Nanobody design against the cysteine protease Prp

The target was the ribosomal processing cysteine protease Prp.

Target sequence: MIRVTVLVDSEQHYAGIQMLGHAGLSDDHQEGQELVCAAVSALTFNMTNSVEQFTEDSFEVDQEEKSGAFHFRFTSNISSGSQLLMNSLVLGLQDIEEEYGEPYIKIRFKEV

Its site comprised a helical stretch from N87 to E99, the strand from K106 to E111, and loop residues Q12 and Y14.

Starting nanobody: EVQLVESGGGLVQAGGSLRLSCVASGITIENNRMAWYRQPPGNERDWVATIHGDRPYYADSVKGRFTVSRDNAKNTLYLQMNSLEPEDTATYYCWDLRNQIWGQGTLVTVSS

Folding the sequences together gives this model.
Amino acid sequence: MIRVTVLVDSEQHYAGIQMLGHAGLSDDHQEGQELVCAAVSALTFNMTNSVEQFTEDSFEVDQEEKSGAFHFRFTSNISSGSQLLMNSLVLGLQDIEEEYGEPYIKIRFKEV
Amino acid sequence: EVQLVESGGGLVQAGGSLRLSCVASGITIENNRMAWYRQPPGNERDWVATIHGDRPYYADSVKGRFTVSRDNAKNTLYLQMNSLEPEDTATYYCWDLRNQIWGQGTLVTVSS
């Protein structure tokens, strides 16, 4: 299961995202786990790359393949472009959660 | 100004039922993607249920016990909660995707 924590600032903007877990092989749900892992990775890397390529915003990224850990956090003001990219990421992750459910992904929101 | 106001929370015994309401103002909720989230004491805000158009989606932990619905004439989102368990104790939040806005929450306490 991929555990996702979306960081929400005092202005209700998404200031970061934390992920833990890896949709590795299991005896049950193996095909769904591979599909969910690929979809989450694609959305996450697209968001990160788009922030880097299309905005001037500063951020920190830490990741570890074995644990599936991924930590993204803005370190500057969050531009309207980055807000849109984060909204798009959260929408895509929520769509995956609604379709596949808790054996694959769980999304939580944390105020920071 | 867009506002979401939750109500209907309270203290209920395990096995009981509650109906939460979320009244929207400044927007029309018809056909919007709207959701219920909950924040247990000392924890993050978790997804409970989403309604998109006429299609409801539920977290695995509440499937078969909770029902999300809306009344377009009253501009109100509902969460019917049946067979309540102590684990359902949380502050319940209404959320609107389009405006990226949360309500203030309503506390539900389920005693054993």
């Amino acid at each position: 299961m991929i555990r996702v924590t979306v960081l929400v600032d005092s202005e209700q903007h998404y200031a970061g995202i934390q992920m833990l877990g890896h949709a590795g092989l299991s005896d049950d749900h193996q095909e769904g786990q591979e599909l969910v892992c690929a979809a989450v990775s694609a959305l996450t890397f697209n968001m990160t790359n788009s922030v880097e390529q299309f905005t001037e915003d500063s951020f920190e990224v830490d990741q570890e393949e074995k644990s599936g850990a991924f930590h993204f956090r803005f370190t500057s003001n969050i531009s309207s472009g980055s807000q849109l990219l984060m909204n798009s990421l959260v929408l895509g992750l929520q769509d995956i959660e609604e379709e596949y459910g808790e054996p694959y992904i769980k999304i939580r929101f944390k105020e920071v | 100004e867009v506002q979401l106001v939750e109500s209907g929370g309270g203290l209920v015994q395990a096995g009981g039922s509650l109906r939460l309401s979320c009244v929207a103002s400044g927007i029309t909720i018809e056909n919007n993607r709207m959701a219920w989230y909950r924040q247990p004491p000392g924890n993050e805000r978790d997804w409970v249920a989403t309604i998109h158009g006429d299609r409801p989606y539920y977290a695995d932990s509440v499937k078969g016990r909770f029902t999300v619905s809306r009344d377009n004439a009253k501009n109100t989102l509902y969460l019917q909660m049946n067979s309540l368990e102590p684990e359902d104790t949380a502050t319940y939040y209404c959320w609107d995707l389009r405006n990226q806005i949360w309500g203030q929450g309503t506390l539900v306490t389920v005693s054993s």

Numbering runs sequentially along each chain, not by an antibody scheme. All structures and binding changes were computed, not measured in the lab. Each round made replacements in the template, the best nanobody so far.

Round 1. Y57→N + L97→Y altered CDR2 and CDR3 of the starting nanobody, which had no reliable pose from which to read contacts. With these in place, predicted binding was far better, and the variant became the template. N57 hydrogen-bonded to the backbone of target E98, while Y97 lay against target Q94 and hydrogen-bonded to E98. Either new polar contact may have helped settle the pose.

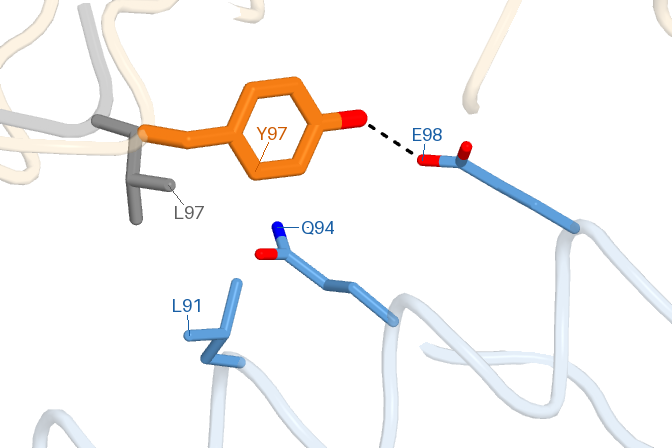
L97→Y beside target L91, Q94 and E98, with the old side chain gray, the new one orange and target residues blue. These views use one predicted model apiece and draw its polar contacts as dashes; the description keeps to bonds found in a majority of the models.

Round 2. R33→K + W95→Q changed a CDR1 arginine salt-bridged to target D95 and E98, and a CDR3 tryptophan that grazed target Y14 and Q94. The prediction was a better binder, which became the template. K33 kept both bridges. Q95 hydrogen-bonded to Y14 and Q94, as did binder Q100 to Q94 and W102 to Y14. This network probably outweighed contacts lost elsewhere with E98.

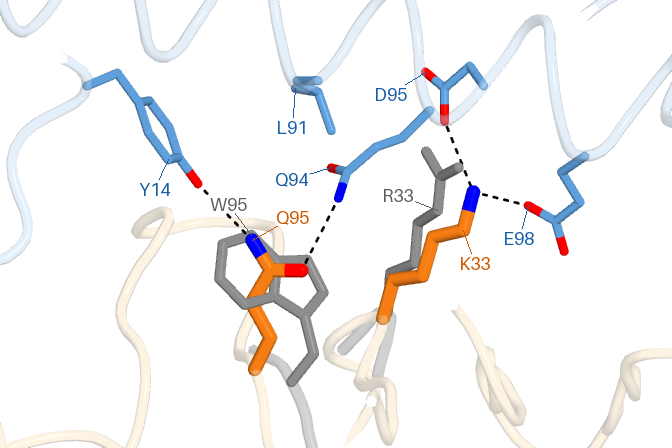
R33→K + W95→Q near target Y14, Q94, D95 and E98.

Round 3. Q95→N + Q100→I replaced two CDR3 glutamines hydrogen-bonded to target Y14 and Q94; Q100 also rested on Y14, N87 and V90. Carrying these, the nanobody was predicted to be far weaker, and the template stayed. No reliable pose emerged. Asparagine is shorter and isoleucine's side chain cannot hydrogen-bond, so both may have disrupted the network.

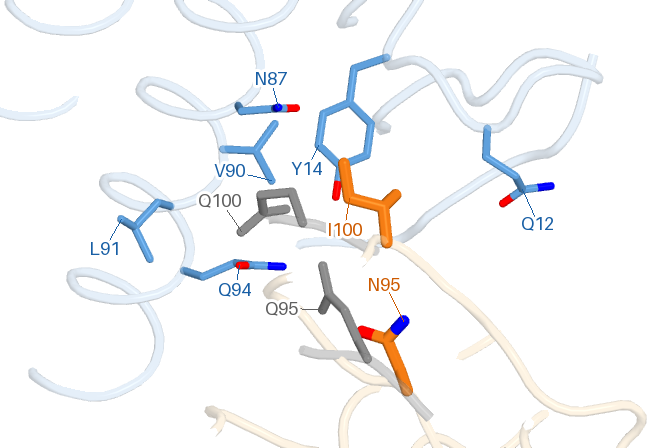
Q95→N + Q100→I near target Y14, N87, V90 and Q94.

Round 4. K33→R + Q95→N changed the lysine bridging target D95 and E98 and the glutamine linking target Y14 and Q94. Afterwards the nanobody was expected to bind more loosely, so neither was kept. R33 bridged only D95, and N95 bonded only to Q94, perhaps being too short to span both partners.

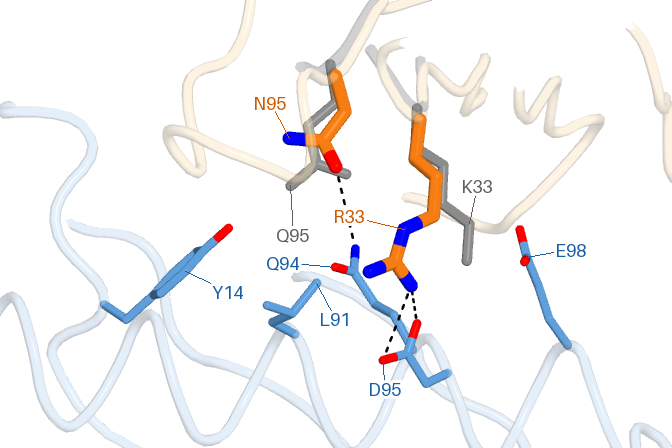
K33→R + Q95→N near target Y14, Q94, D95 and E98.

Round 5. K33→R + Y97→P changed the same lysine and the tyrosine lying on target L91 and Q94. The pair was about neutral for predicted binding and was not adopted. This time R33 held both bridges, while P97 only brushed L91 and Q94. Contacts elsewhere came and went, and the tyrosine ring appeared dispensable here.

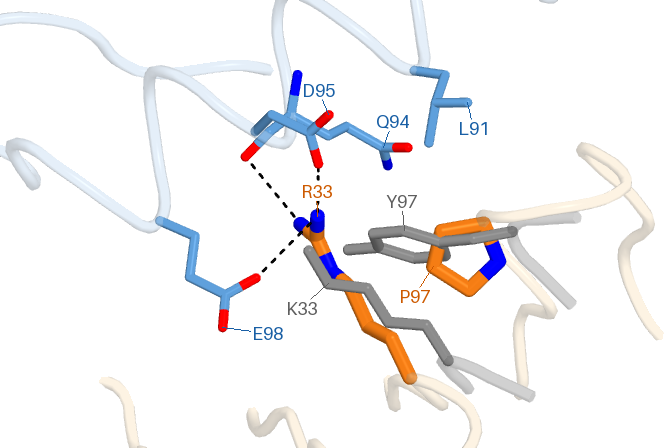
K33→R + Y97→P near target L91, Q94, D95 and E98.

Round 6. N57→H + Q95→R replaced an asparagine now just skimming target E98 and the glutamine bonded to target Y14 and Q94. With these in place, modelled binding was far worse, and both were discarded. The pose became uncertain. Long, charged arginine may have fitted the polar network poorly, though H57 could have contributed.

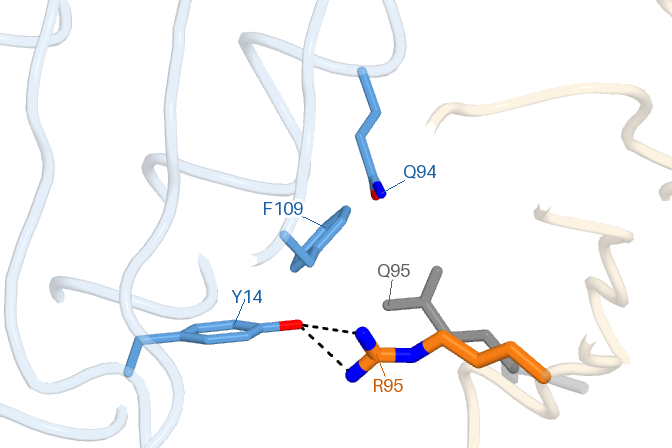
Q95→R near target Y14, Q94 and F109.

Round 7. T28→I + N57→Y changed a CDR1 threonine without steady target contact and the asparagine skimming target E98. The prediction was a worse binder, leaving the template unchanged. Neither new residue held a contact. Framework D46 lost its salt bridge to target K106, but the contacts offered no clear explanation.

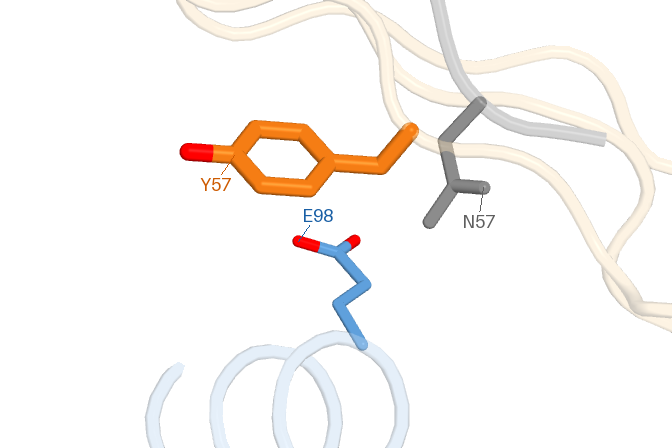
N57→Y near target E98.

Round 8. N57→Y + Q95→H again changed the light contact with target E98 and the bonds to target Y14 and Q94. Carrying these, the nanobody was predicted to bind much like the template, which stayed. Y57 only grazed E98. H95 kept the bond to Q94, suggesting that histidine could partly stand in for glutamine.

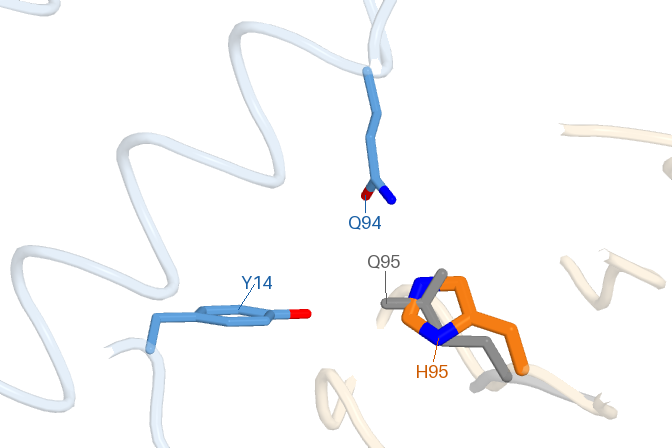
Q95→H near target Y14 and Q94.

Round 9. T28→I + P56→T + N57→W replaced two residues without steady contacts, in CDR1 and CDR2, and the asparagine beside target E98. Afterwards the nanobody was expected to bind more tightly, and all three entered the template. I28 and T56 made no steady contacts, but W57 lay on E98 and hydrogen-bonded to target E99. Its broad ring and NH donor plausibly helped, as may new framework packing on target E97, K106 and F109.

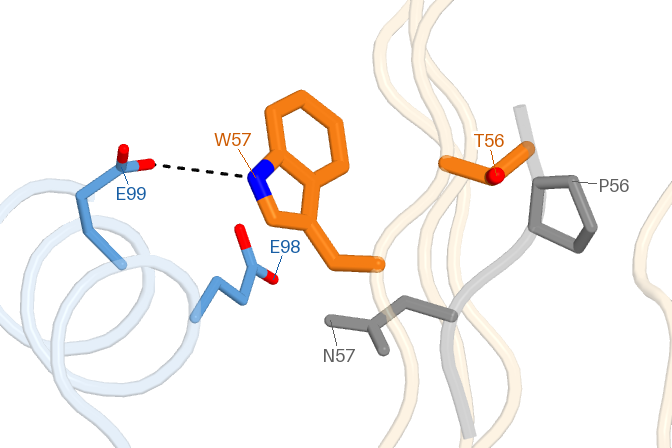
P56→T + N57→W near target E98 and E99.

Round 10. K33→L + N99→H + Q100→S changed the lysine bridging target D95 and E98, a CDR3 asparagine brushing target N87, and the glutamine bonded to target Y14 and Q94. The set was a large predicted loss and was dropped. No dependable pose remained. Leucine cannot form salt bridges and serine lacks glutamine's reach, so two anchors probably went together.

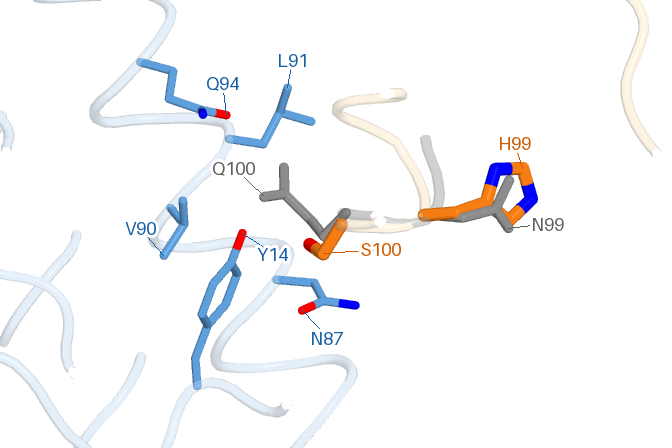
N99→H + Q100→S, laid onto the template's pose, near target Y14, N87 and Q94.

Round 11. W57→F + N99→D + Q100→M altered the contacts with target E98 and E99, N87, and Y14 and Q94, respectively. With these in place, computed binding was far worse, and the template stayed. F57 and M100 still packed but made no hydrogen bonds, and D99 had no steady contact. Shape without polar groups seemed insufficient. Binder D60 also approached the like-charged target E102.

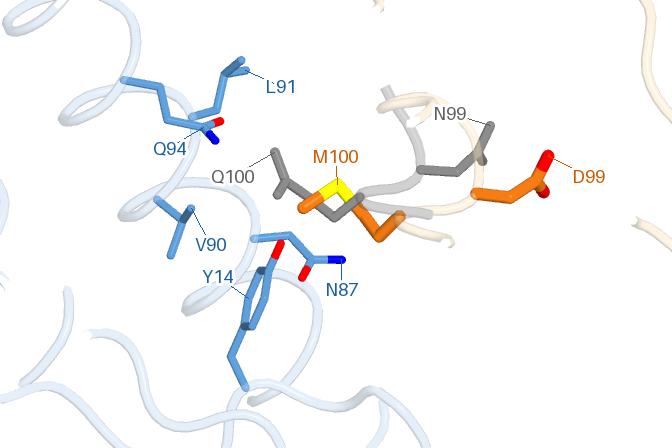
N99→D + Q100→M near target Y14, N87 and Q94.

Round 12. Y97→R + N99→S replaced the tyrosine resting on target L91, Q94 and E98, and hydrogen-bonded to the last, plus the asparagine brushing target N87. The prediction was a better binder, and it became the template. R97 packed on L91 and Q94, hydrogen-bonded to Q94 and salt-bridged target D95 and E98. S99 still only brushed N87, so positive charge meeting the acidic helix was the likelier cause.

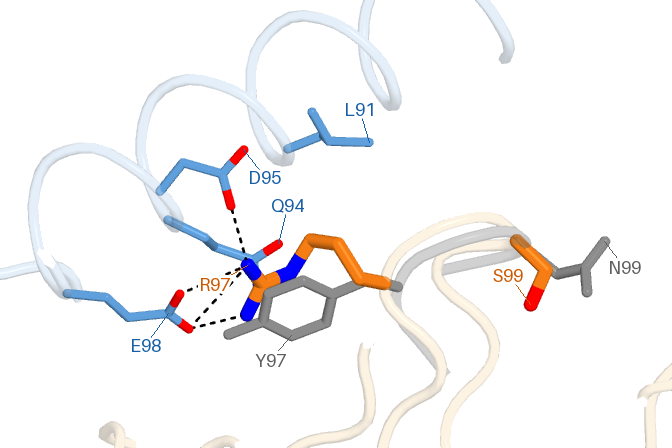
Y97→R + N99→S near target L91, Q94, D95 and E98.

Round 13. T50→N + R55→Y + S99→D changed two CDR2 residues, one hydrogen-bonded to target E98 and one salt-bridged to target E99, plus the serine near target N87. Carrying these, the nanobody was predicted to be weaker, and none was kept. N50 only grazed E98, Y55 lost contact and D99 brushed N87. New hydrogen bonds elsewhere apparently did not repay the loosened hold on the glutamates.

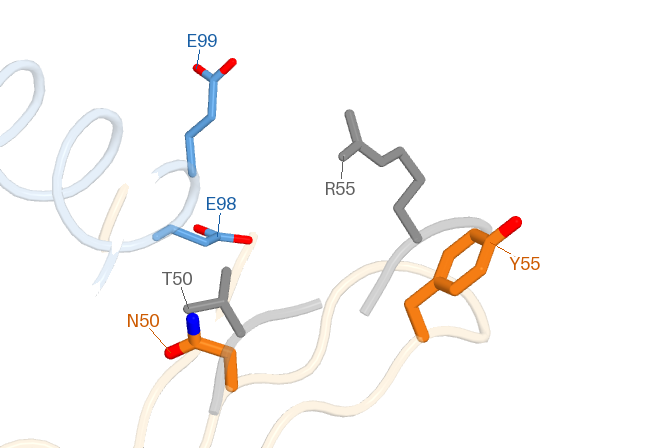
T50→N + R55→Y near target E98 and E99.

Round 14. R97→A + Q100→L replaced the arginine bridging target D95 and E98 and the glutamine bonded to target Y14 and Q94. Afterwards the nanobody was expected to bind far more loosely, so the template stayed. A97 made no steady contact, and L100 merely packed on Y14 and N87. Binder Q95 and W102 each lost a hydrogen bond too, suggesting an interdependent network.

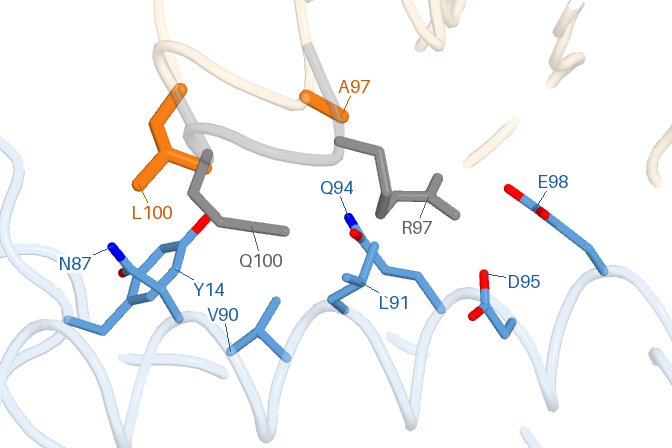
R97→A + Q100→L near target Y14, N87, Q94, D95 and E98.

Round 15. R97→F + S99→H changed that bridging arginine and the serine brushing target N87. The pair was a large predicted loss and was set aside. F97 still packed on target L91 and Q94, and H99 grazed N87. The missing salt bridges and hydrogen bond probably mattered most.

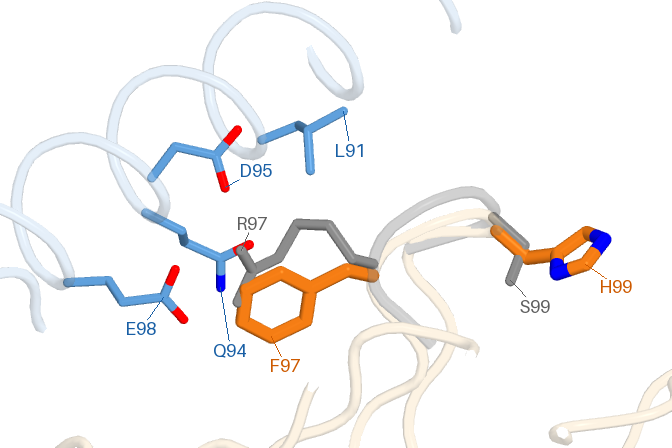
R97→F + S99→H near target L91, Q94, D95 and E98.

Round 16. T50→R + S99→L + Q100→H altered the hydrogen bond to target E98, the light touch on N87, and the bonds to Y14 and Q94. With these in place, modelled binding was far worse, and the template stayed. No trustworthy pose remained to explain why, though arginine may have been too bulky for threonine's place.

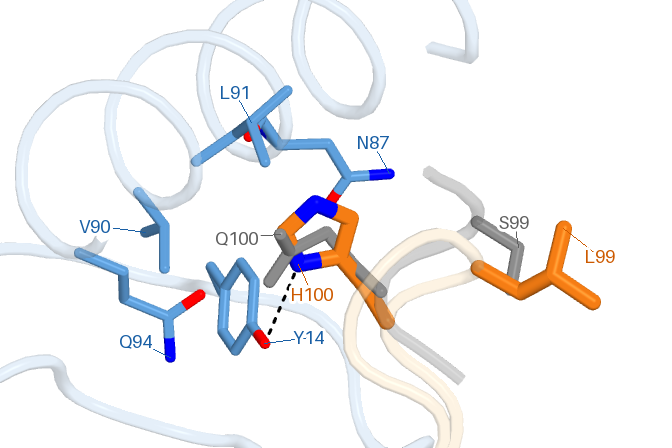
S99→L + Q100→H near target Y14, N87, V90 and Q94.

Round 17. R55→Y + S99→R replaced the arginine bridging target E99 and the serine near target N87. The prediction was a much worse binder, which was discarded. Y55 again lost contact, R99 only skimmed N87, and binder Q95 lost its bond to target Y14. The missing bridge probably contributed, but did not explain a larger drop than in round 13.

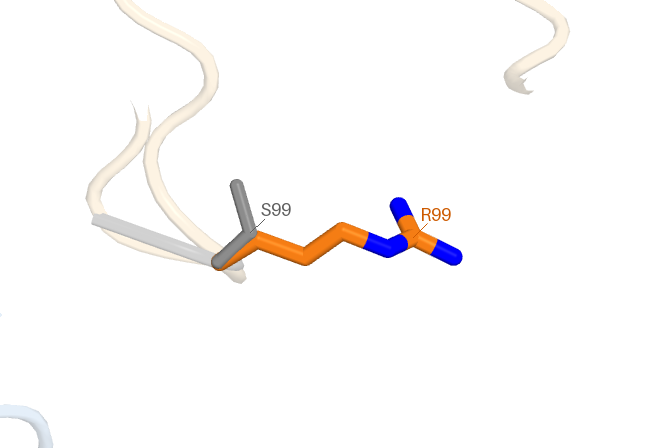
S99→R, with no target residue close enough to be drawn.

Round 18. W57→E + R97→K changed the tryptophan on target E98 and E99 and the arginine bridging target D95 and E98. Carrying these, the nanobody was predicted to be weaker, and the template stayed. E57 placed negative charge beside E98, presumably causing repulsion. K97 packed on target Q94 but formed no bridges, so charge alone did not appear to reproduce arginine's contacts.

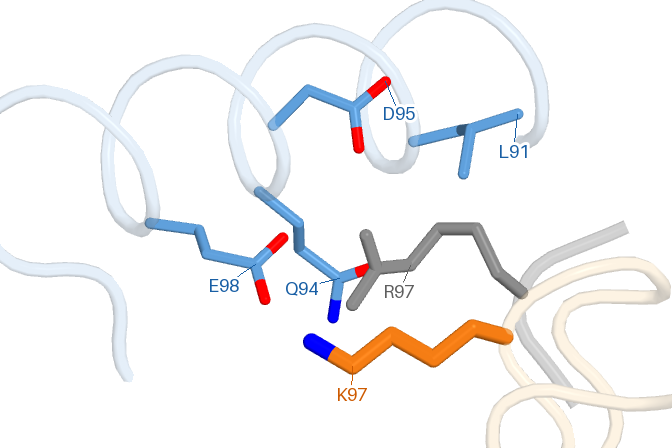
R97→K near target L91, Q94, D95 and E98.

Round 19. R97→V + Q100→N replaced the same arginine and the glutamine bonded to target Y14 and Q94. Afterwards the nanobody was expected to bind far more loosely, and neither was kept. V97 just brushed target L91 and Q94. N100 bonded to Y14 and the backbone of target Q12, but not Q94. Lost salt bridges and shorter reach probably both counted.

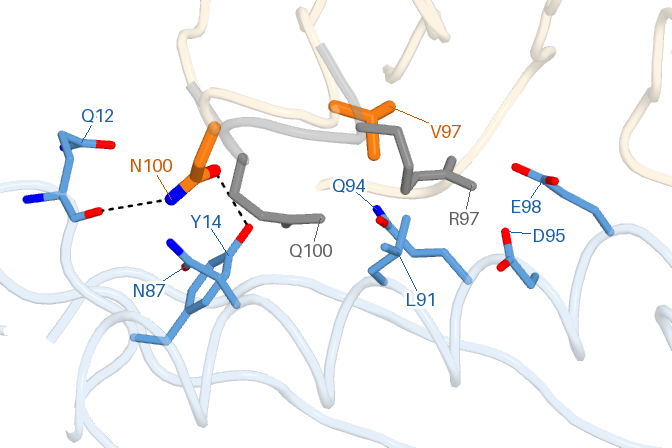
R97→V + Q100→N near target Q12, Y14, Q94, D95 and E98.

The best design came from round 12, with far better predicted binding than the start and a confidently modelled interface. It carried T28→I + R33→K + P56→T + Y57→W + W95→Q + L97→R + N99→S.

Final nanobody: EVQLVESGGGLVQAGGSLRLSCVASGIIIENNKMAWYRQPPGNERDWVATIHGDRTWYADSVKGRFTVSRDNAKNTLYLQMNSLEPEDTATYYCQDRRSQIWGQGTLVTVSS

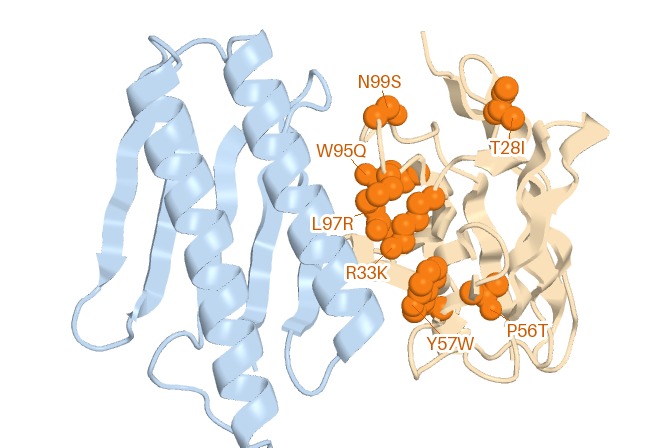
The final complex, with the target pale blue, the binder pale orange and side chains that differ from the start as orange spheres.

The predictions favored positive charge and hydrogen-bond donors facing the target's acidic D95, E98 and E99. The binder supplied lysine or arginine at 33, arginine at 55 and 97, threonine at 50 and tryptophan at 57. Target Y14 and Q94 suited neutral polar side chains with enough reach: glutamine at binder 100, and glutamine or possibly histidine at 95. Unchanged framework residues completed the interface, with Y37, E44, R45, D46 and W102 along the target strand and W47 against the helix.

The predictions disfavored an acid at binder 57, losing the charge at 33 or 55, trading R97 for a nonpolar residue or lysine, and asparagine or arginine at 95. Every variant that replaced Q100 fared far worse. Since replacements always came in groups, these preferences remained inferences about individual positions.